# Editing a minibinder against a BrnT family toxin

The target is a BrnT family toxin from Spirochaetales.

Target sequence: MEFEWDDNKDFINTVKHGISFVETKMVFVDPLRVDIFDREHSDGEERWKVFGFAGGVLIVVSCTMDGNVIRIIFARKLTKKETEAYYYGYY

Starting binder: TWEEFAERVLAQLSADDVLDDAELEYLESLTDVLIEMFLDRLYRNGQTPAAFVAEVVAEARESLRAYRARRAARRRVARRRFRRLFRRRRAQ

A model of the two together, with the target as the first chain:
Amino acid sequence: MEFEWDDNKDFINTVKHGISFVETKMVFVDPLRVDIFDREHSDGEERWKVFGFAGGVLIVVSCTMDGNVIRIIFARKLTKKETEAYYYGYY
Amino acid sequence: TWEEFAERVLAQLSADDVLDDAELEYLESLTDVLIEMFLDRLYRNGQTPAAFVAEVVAEARESLRAYRARRAARRRVARRRFRRLFRRRRAQ
Repeated sequence: MEFEWDDNKDFINTVKHGISFVETKMVFVDPLRVDIFDREHSDGEERWKVFGFAGGVLIVVSCTMDGNVIRIIFARKLTKKETEAYYYGYY
Repeated sequence: TWEEFAERVLAQLSADDVLDDAELEYLESLTDVLIEMFLDRLYRNGQTPAAFVAEVVAEARESLRAYRARRAARRRVARRRFRRLFRRRRAQ
């Protein structure tokens, strides 16, 4: 499993959301993560939202997956509604 | 080496707690990520190897505790949904 990202987006995400993209790797080893295919944004590349635990909180990671390569686009903490959906299975 | 750090971390986690197979698999993968995240601290901040290992172990323990809590919470929700569906059917 290989990860890539834009360093400028990583910087912006860290400043804006307090989450670096290297920290998002914790979500991808989380056995309780939830992967949701993003049909709206999937055009030629599979776009996904991945929900899991990182650094003491539940987060969502927007990424693309192409073979063994995961490209991180952004990450943020879950909202209250998203946390509820995570636990109740409203995918 | 990296492998030596990972072995020391996992040895401490195993000594502290009885881990099931799923928990061990999670911690093995998580340990690699945590070492990658914290490796700069070893060299930039002048941490000893022992202090570095202890910090990774502490983070892994917190993640294990959270994993167990989340697993329990999700199982409780699934059981409540089953019971509600079962009670709703009986009440109708």

All structures and outcomes here are computed predictions, and none has been measured.

## 1. Binder position 70

What does Arg70→Tyr do to the starting design?

The variant is far less likely to bind, by the model. In binder helix 3, Arg70 forms a salt bridge with target Asp30, hydrogen-bonds to target Tyr86 and lies against target Leu32, Phe53 and Tyr87. With tyrosine, the binder cannot be placed reliably. A rigid, neutral ring probably cannot replace a flexible chain with a positive tip. Arg70 stays.

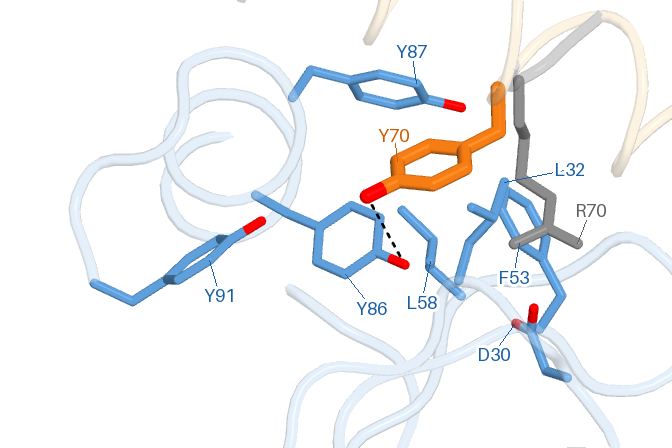
Arg70→Tyr, with the old side chain gray and the new one orange, amid blue target residues including Asp30, Leu32, Phe53 and Tyr86. Dashes in these pictures mark polar contacts in a single prediction; some don't hold up in repeat predictions, and the text doesn't count them.

## 2. Binder positions 2, 30 and 66

How do Trp2→Glu, Leu30→Ile and Ala66→Pro fare together?

Computed binding goes down, so the starting design stands. Binder position 2 has no consistent target contact either way. In helix 2, Ile30 keeps target Met26 but loses target Val29, which binder Tyr26 also loses. Pro66 meets target Phe53 as alanine does, but proline lacks a backbone NH and may strain helix 3. The individual effects cannot be separated.

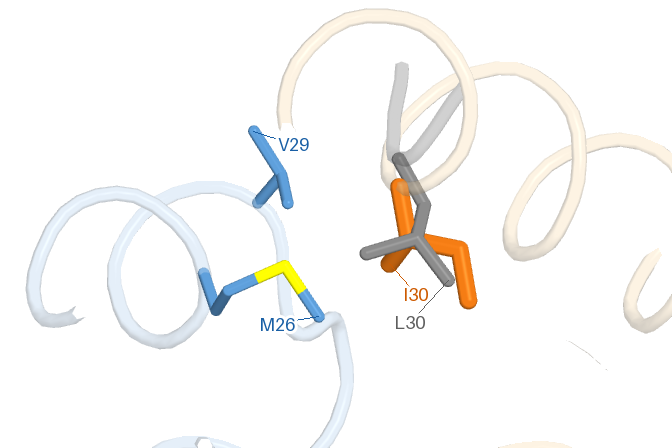
Leu30→Ile beside target Met26 and Val29.

## 3. Binder positions 63, 66 and 74

What follows from Ser63→Tyr, Ala66→Gly and Arg74→Phe, all in helix 3?

The variant is predicted to bind better and becomes the best design so far. Ser63 only grazes target Phe53, whereas Tyr63 rests against target Met26, Phe53 and Ala54 and hydrogen-bonds to the target backbone at Gly55. Gly66 nearly loses contact with target Phe53. Phe74 trades arginine's hydrogen bond to the backbone of target Leu32 for packing against that residue, keeps target Tyr86 and adds target Tyr87.

Elsewhere, binder Leu34 reaches target Met26 and binder Arg80 hydrogen-bonds to target Tyr88, while binder Leu30 loses target Val29. The new rings plausibly cover more nonpolar surface, though no single edit can be credited.

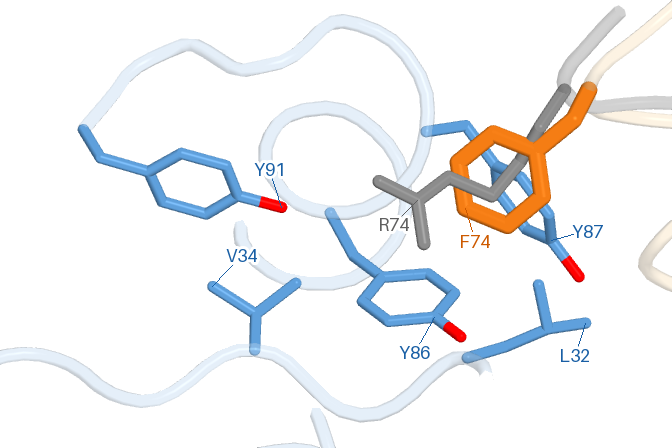
Arg74→Phe with target residues including Leu32, Tyr86 and Tyr87.

## 4. Binder position 80

How does Arg80→Ile compare with the best design so far?

Predicted binding is about the same, and the edit is not kept. The hydrogen bond from Arg80 to target Tyr88 gives way to a faint touch. That bond seems to add little, perhaps because water can satisfy the same polar groups.

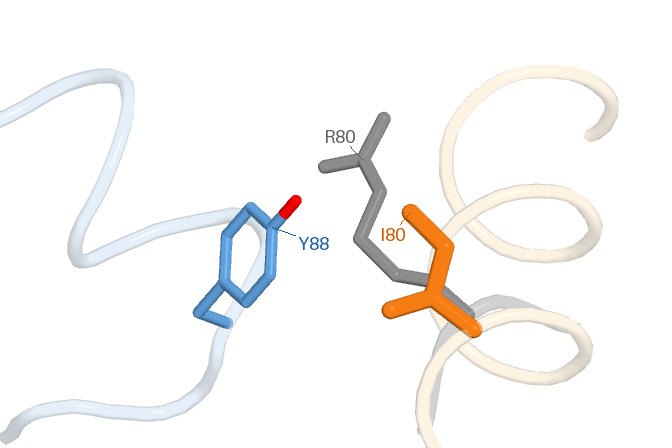
Arg80→Ile next to target Tyr88.

## 5. Binder position 30

What happens when Leu30→Val shortens a side chain in helix 2?

The edit is expected to enhance affinity and is carried forward. Both residues sit against target Met26, so the contacts do not explain the gain. Valine may simply fit this space more comfortably while remaining nonpolar.

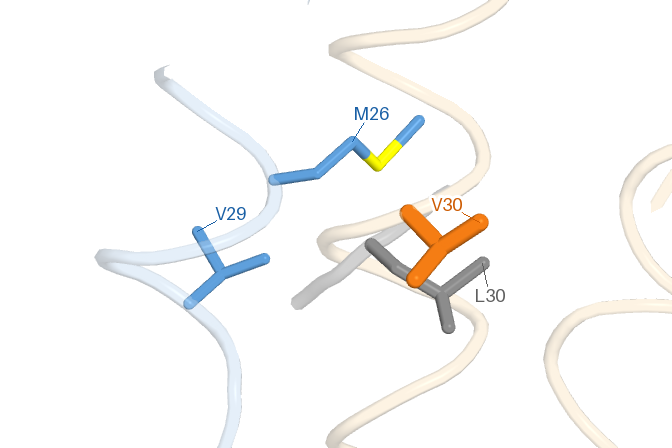
Leu30→Val beside target Met26 and Val29.

## 6. Binder positions 25, 30, 62 and 74

What is the joint effect of Glu25→Arg, Val30→Ala, Glu62→Ile and Phe74→Leu?

The predicted effect is negative, and none is adopted. Ala30 only brushes target Met26 and Val29, and Leu74 holds target Leu32 and Tyr87 but loses target Tyr86. Binder position 25 makes no lasting contact in either form. Ile62 skims target Phe53, as glutamate does, and target Gly56 too. Thinner packing at binder positions 30 and 74 is a likely cause, though neither is tested alone.

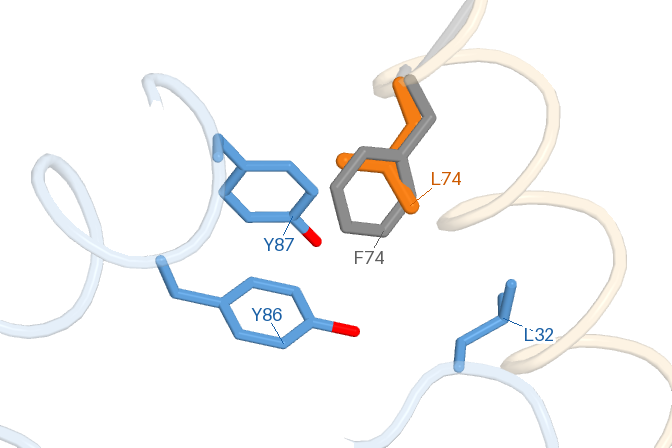
Phe74→Leu with target Leu32, Tyr86 and Tyr87.

## 7. Binder position 80

What comes of Arg80→Lys, which preserves the positive charge?

Computed binding hardly moves, so Arg80 remains. Lysine loses the hydrogen bond to target Tyr88 and makes only glancing contact. As with isoleucine, the bond appears dispensable.

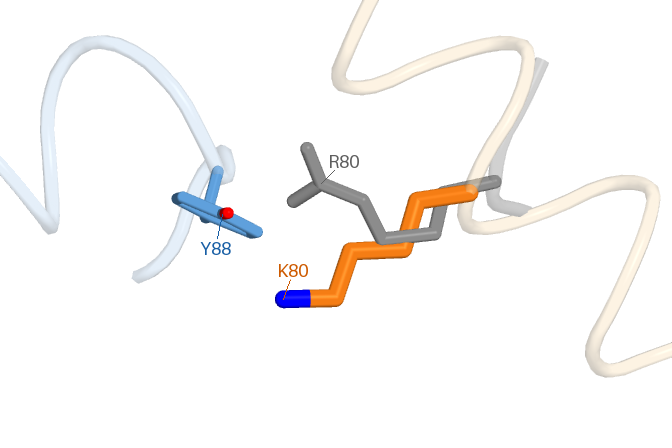
Arg80→Lys next to target Tyr88.

## 8. Binder position 71

How does the design respond to Arg71→Leu in helix 3?

By the model, it is about as likely to bind as before, and Arg71 stays. Leucine settles against target Leu32, which arginine scarcely reaches. Binder residues 67, 70 and 74 already contact that residue, so further cover may be redundant.

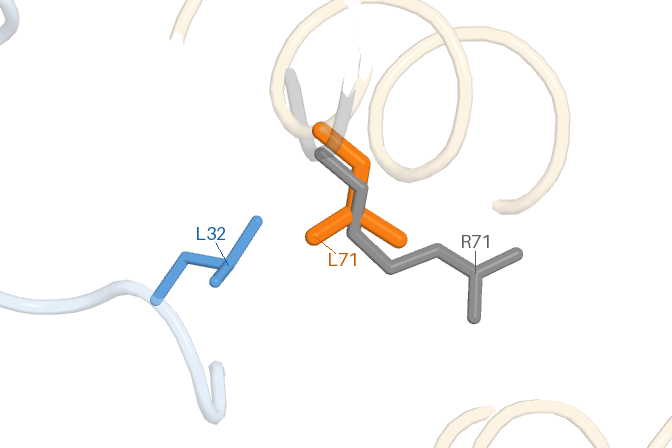
Arg71→Leu beside target Leu32.

## 9. Binder position 26

What does Tyr26→Lys do in helix 2?

It is expected to reduce affinity greatly, so Tyr26 is retained. The tyrosine lies across target Val29, Asp30 and Pro31, where a helix runs into a loop. Lysine yields no dependable bound arrangement. Although target Asp30 offers an opposite charge, this patch seems to suit a broad ring better than a flexible, charged chain.

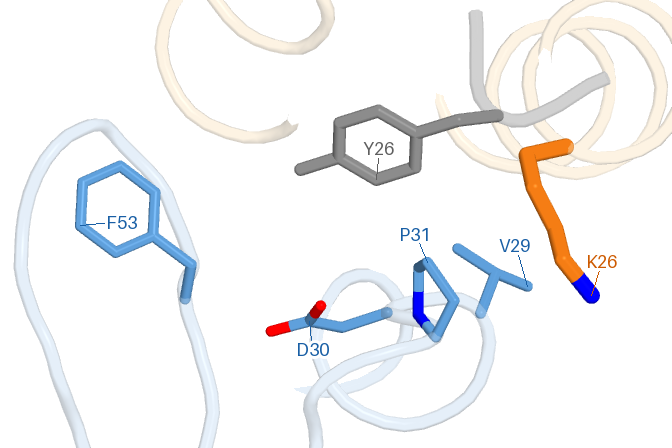
Tyr26→Lys with target Val29, Asp30, Pro31 and Phe53.

## 10. Binder positions 29, 30, 70 and 74

Where do Ser29→Asp, Val30→Ala, Arg70→Phe and Phe74→Leu lead?

The variant is predicted to bind far worse and is discarded. Its placement is too uncertain to read new contacts. Beforehand, Ser29 meets target Val29, Val30 meets target Met26, and Arg70 and Phe74 share target Leu32, Tyr86 and Tyr87. Losing the salt bridge to target Asp30 could be enough, as variant 1 suggests, but the other edits may contribute.

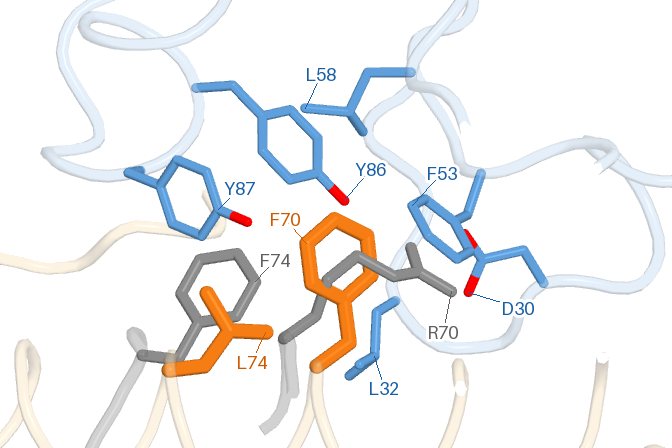
Arg70→Phe and Phe74→Leu among target residues including Asp30, Leu32, Tyr86 and Tyr87.

## 11. Binder position 30

What is the result of Val30→Glu?

Computed binding drops sharply, and Val30 stays. Glutamate still lies against target Met26, and binder Val33 even gains target Val29, so lost contacts are not the explanation. More likely, a carboxylate pays heavily for shedding water against a nonpolar surface.

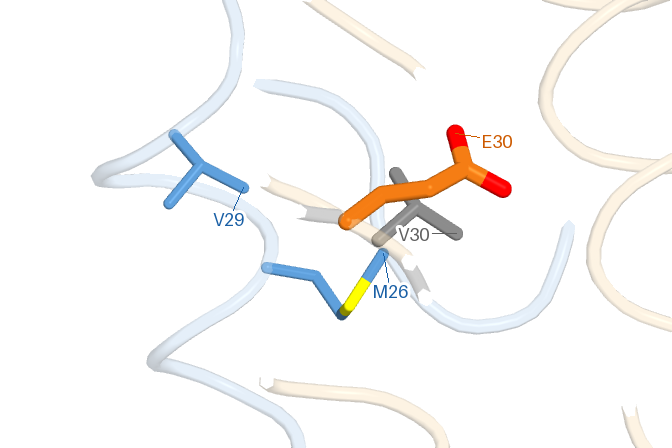
Val30→Glu beside target Met26 and Val29.

## 12. Binder position 37

How does Met37→Asn play out, farther along helix 2?

The predicted effect is neutral, and Met37 is kept. Methionine contacts target Val22 and Glu23; asparagine keeps the former and hydrogen-bonds to target Lys25. Binder Glu36 loses its salt bridge to that lysine, while binder Val33 picks up target Val29. These gains and losses may roughly cancel.

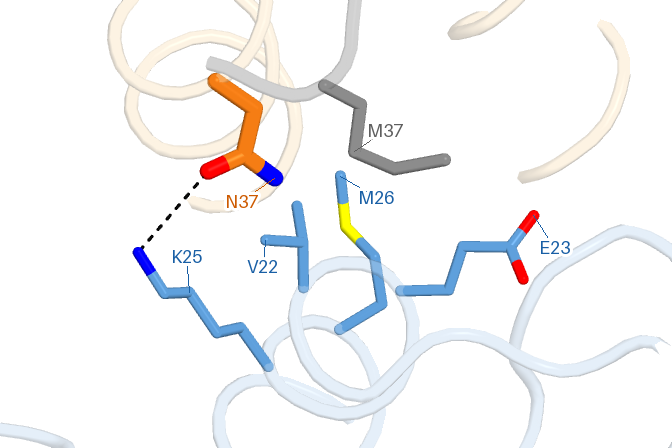
Met37→Asn with target Val22, Glu23, Lys25 and Met26.

## 13. Binder positions 62, 67, 73 and 77

What do Glu62→Ile, Tyr67→Leu, Ala73→Ile and Val77→Ile do along helix 3?

Together they make binding more likely, by the model, and this becomes the best design so far. The partners change little: binder residue 67 still meets target Pro31 and Leu32, residue 73 target Tyr87, and residue 77 target Tyr87 and Tyr88. Ile62 is at the fringe, near target Phe53 and Gly56. The larger side chains at 73 and 77 may cover the target's rings more fully, but the contacts alone do not show why the set helps.

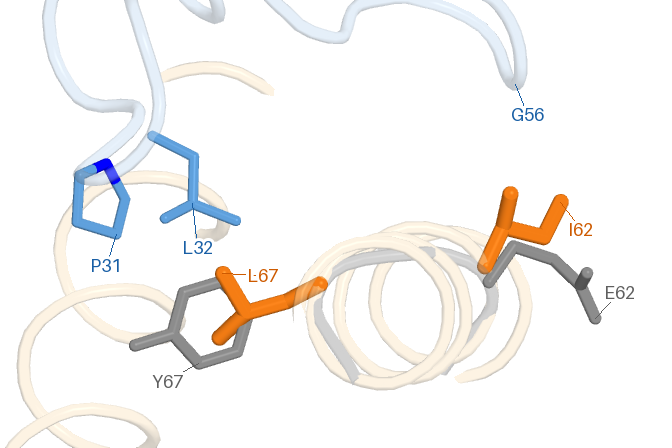
Tyr67→Leu and Glu62→Ile with target Pro31, Leu32 and Gly56.

## 14. Binder positions 41, 88 and 92

What happens with Arg41→Ala, Arg88→Pro and Gln92→Arg?

Expected affinity is essentially unchanged, and the edits are left behind. None of these binder positions engages the target consistently, before or after, which probably explains the tolerance. Binder Glu36 gains packing against target Lys25 without evident benefit.

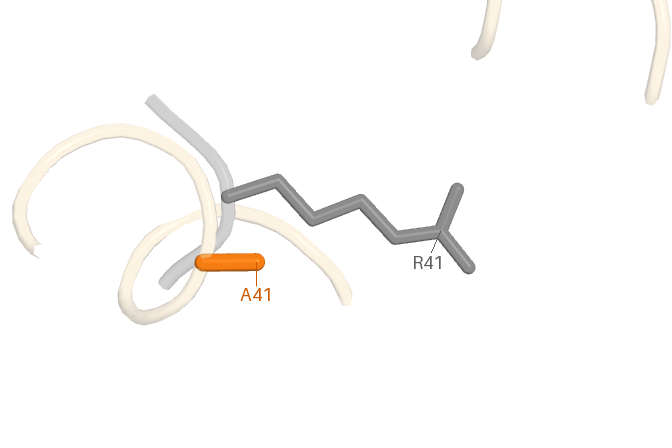
Arg41→Ala, with no target residue near enough to be drawn.

## 15. Binder positions 1, 29, 63 and 67

How do Thr1→Val, Ser29→Ala, Tyr63→Glu and Leu67→Tyr affect the design?

It is predicted to bind worse, so the best design so far stands. Binder position 1 has no stable contact, Ala29 keeps target Val29, and Tyr67 keeps target Pro31 and Leu32. Glu63 retains tyrosine's partners and adds a hydrogen bond to the backbone of target Gly56. The contacts thus leave the decline unexplained. A charge beside target Met26 and Phe53 may be costly, but that edit is not isolated.

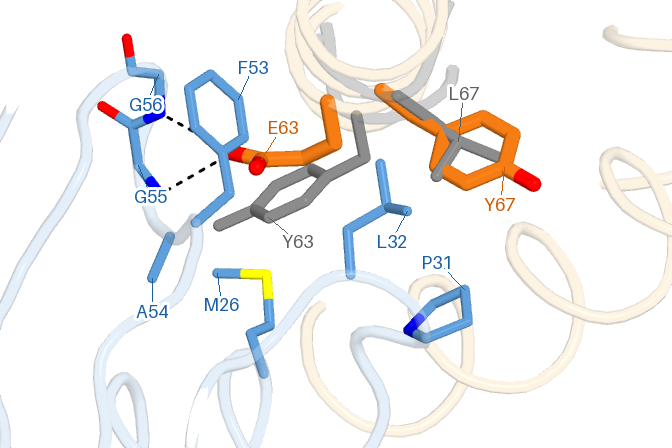
Tyr63→Glu and Leu67→Tyr with target residues including Met26, Pro31, Leu32, Phe53 and Gly56.

## 16. Binder positions 34, 36, 70 and 71

What results from Leu34→Phe, Glu36→Gln, Arg70→Asn and Arg71→Thr?

The predicted effect is strongly negative, and the variant is dropped. No trustworthy complex emerges. The edits remove the charges that pair Glu36 with target Lys25 and Arg70 with target Asp30, enlarge the residue facing target Met26, and shorten one near target Leu32. Given variant 1, losing Arg70 is the leading suspect, though the others may share the blame.

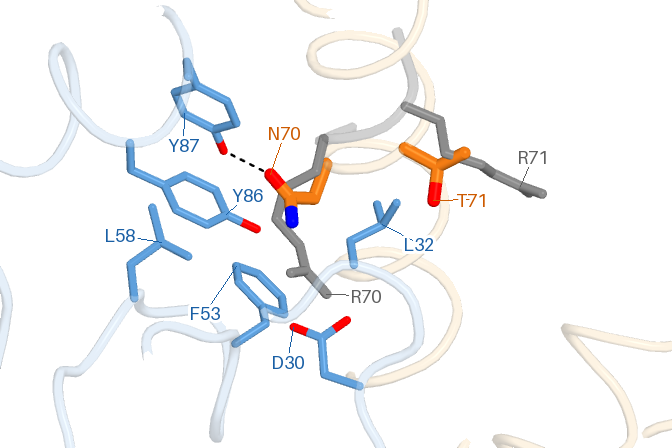
Arg70→Asn and Arg71→Thr among target residues including Asp30, Leu32, Phe53 and Tyr86.

## What this target wants from a binder

The best design overall is variant 13, which includes the edits of variants 3 and 5 and is predicted to bind far better than the start, with a confidently modelled interface.

Final binder: TWEEFAERVLAQLSADDVLDDAELEYLESVTDVLIEMFLDRLYRNGQTPAAFVAEVVAEARIYLRGLRARRAIFRRIARRRFRRLFRRRRAQ

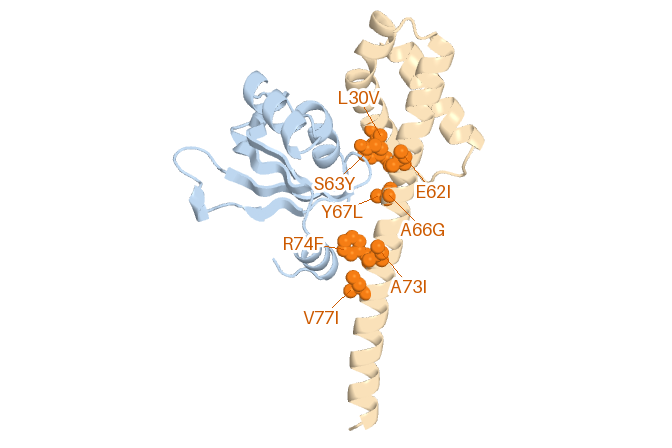
The whole final complex, with the target pale blue, the binder pale orange and side chains that differ from the start as orange spheres.

In binder helix 3, the predictions favor arginine at 70, paired with target Asp30 and flanked by nonpolar side chains. Tyr63 covers target Met26, Phe53 and Ala54, Leu67 meets target Pro31 and Leu32, and Ile73, Phe74 and Ile77 cover target Tyr86 to Tyr88. These flanking choices are supported only as groups. Binder Arg81, never varied, hydrogen-bonds to the backbone of target Tyr88.

In binder helix 2, they favor a ring at 26 over target Val29 to Pro31 and a compact nonpolar valine at 30 against target Met26, which binder Val33 and Leu34 also contact. Binder positions 37, 71 and 80 tolerate the replacements tried.

The changes to avoid, by the model, are replacing binder Arg70, putting lysine at 26 and putting glutamate at 30. Less certainly, the predictions also disfavor alanine at 30, leucine at 74, a charge at 63 and proline at 66.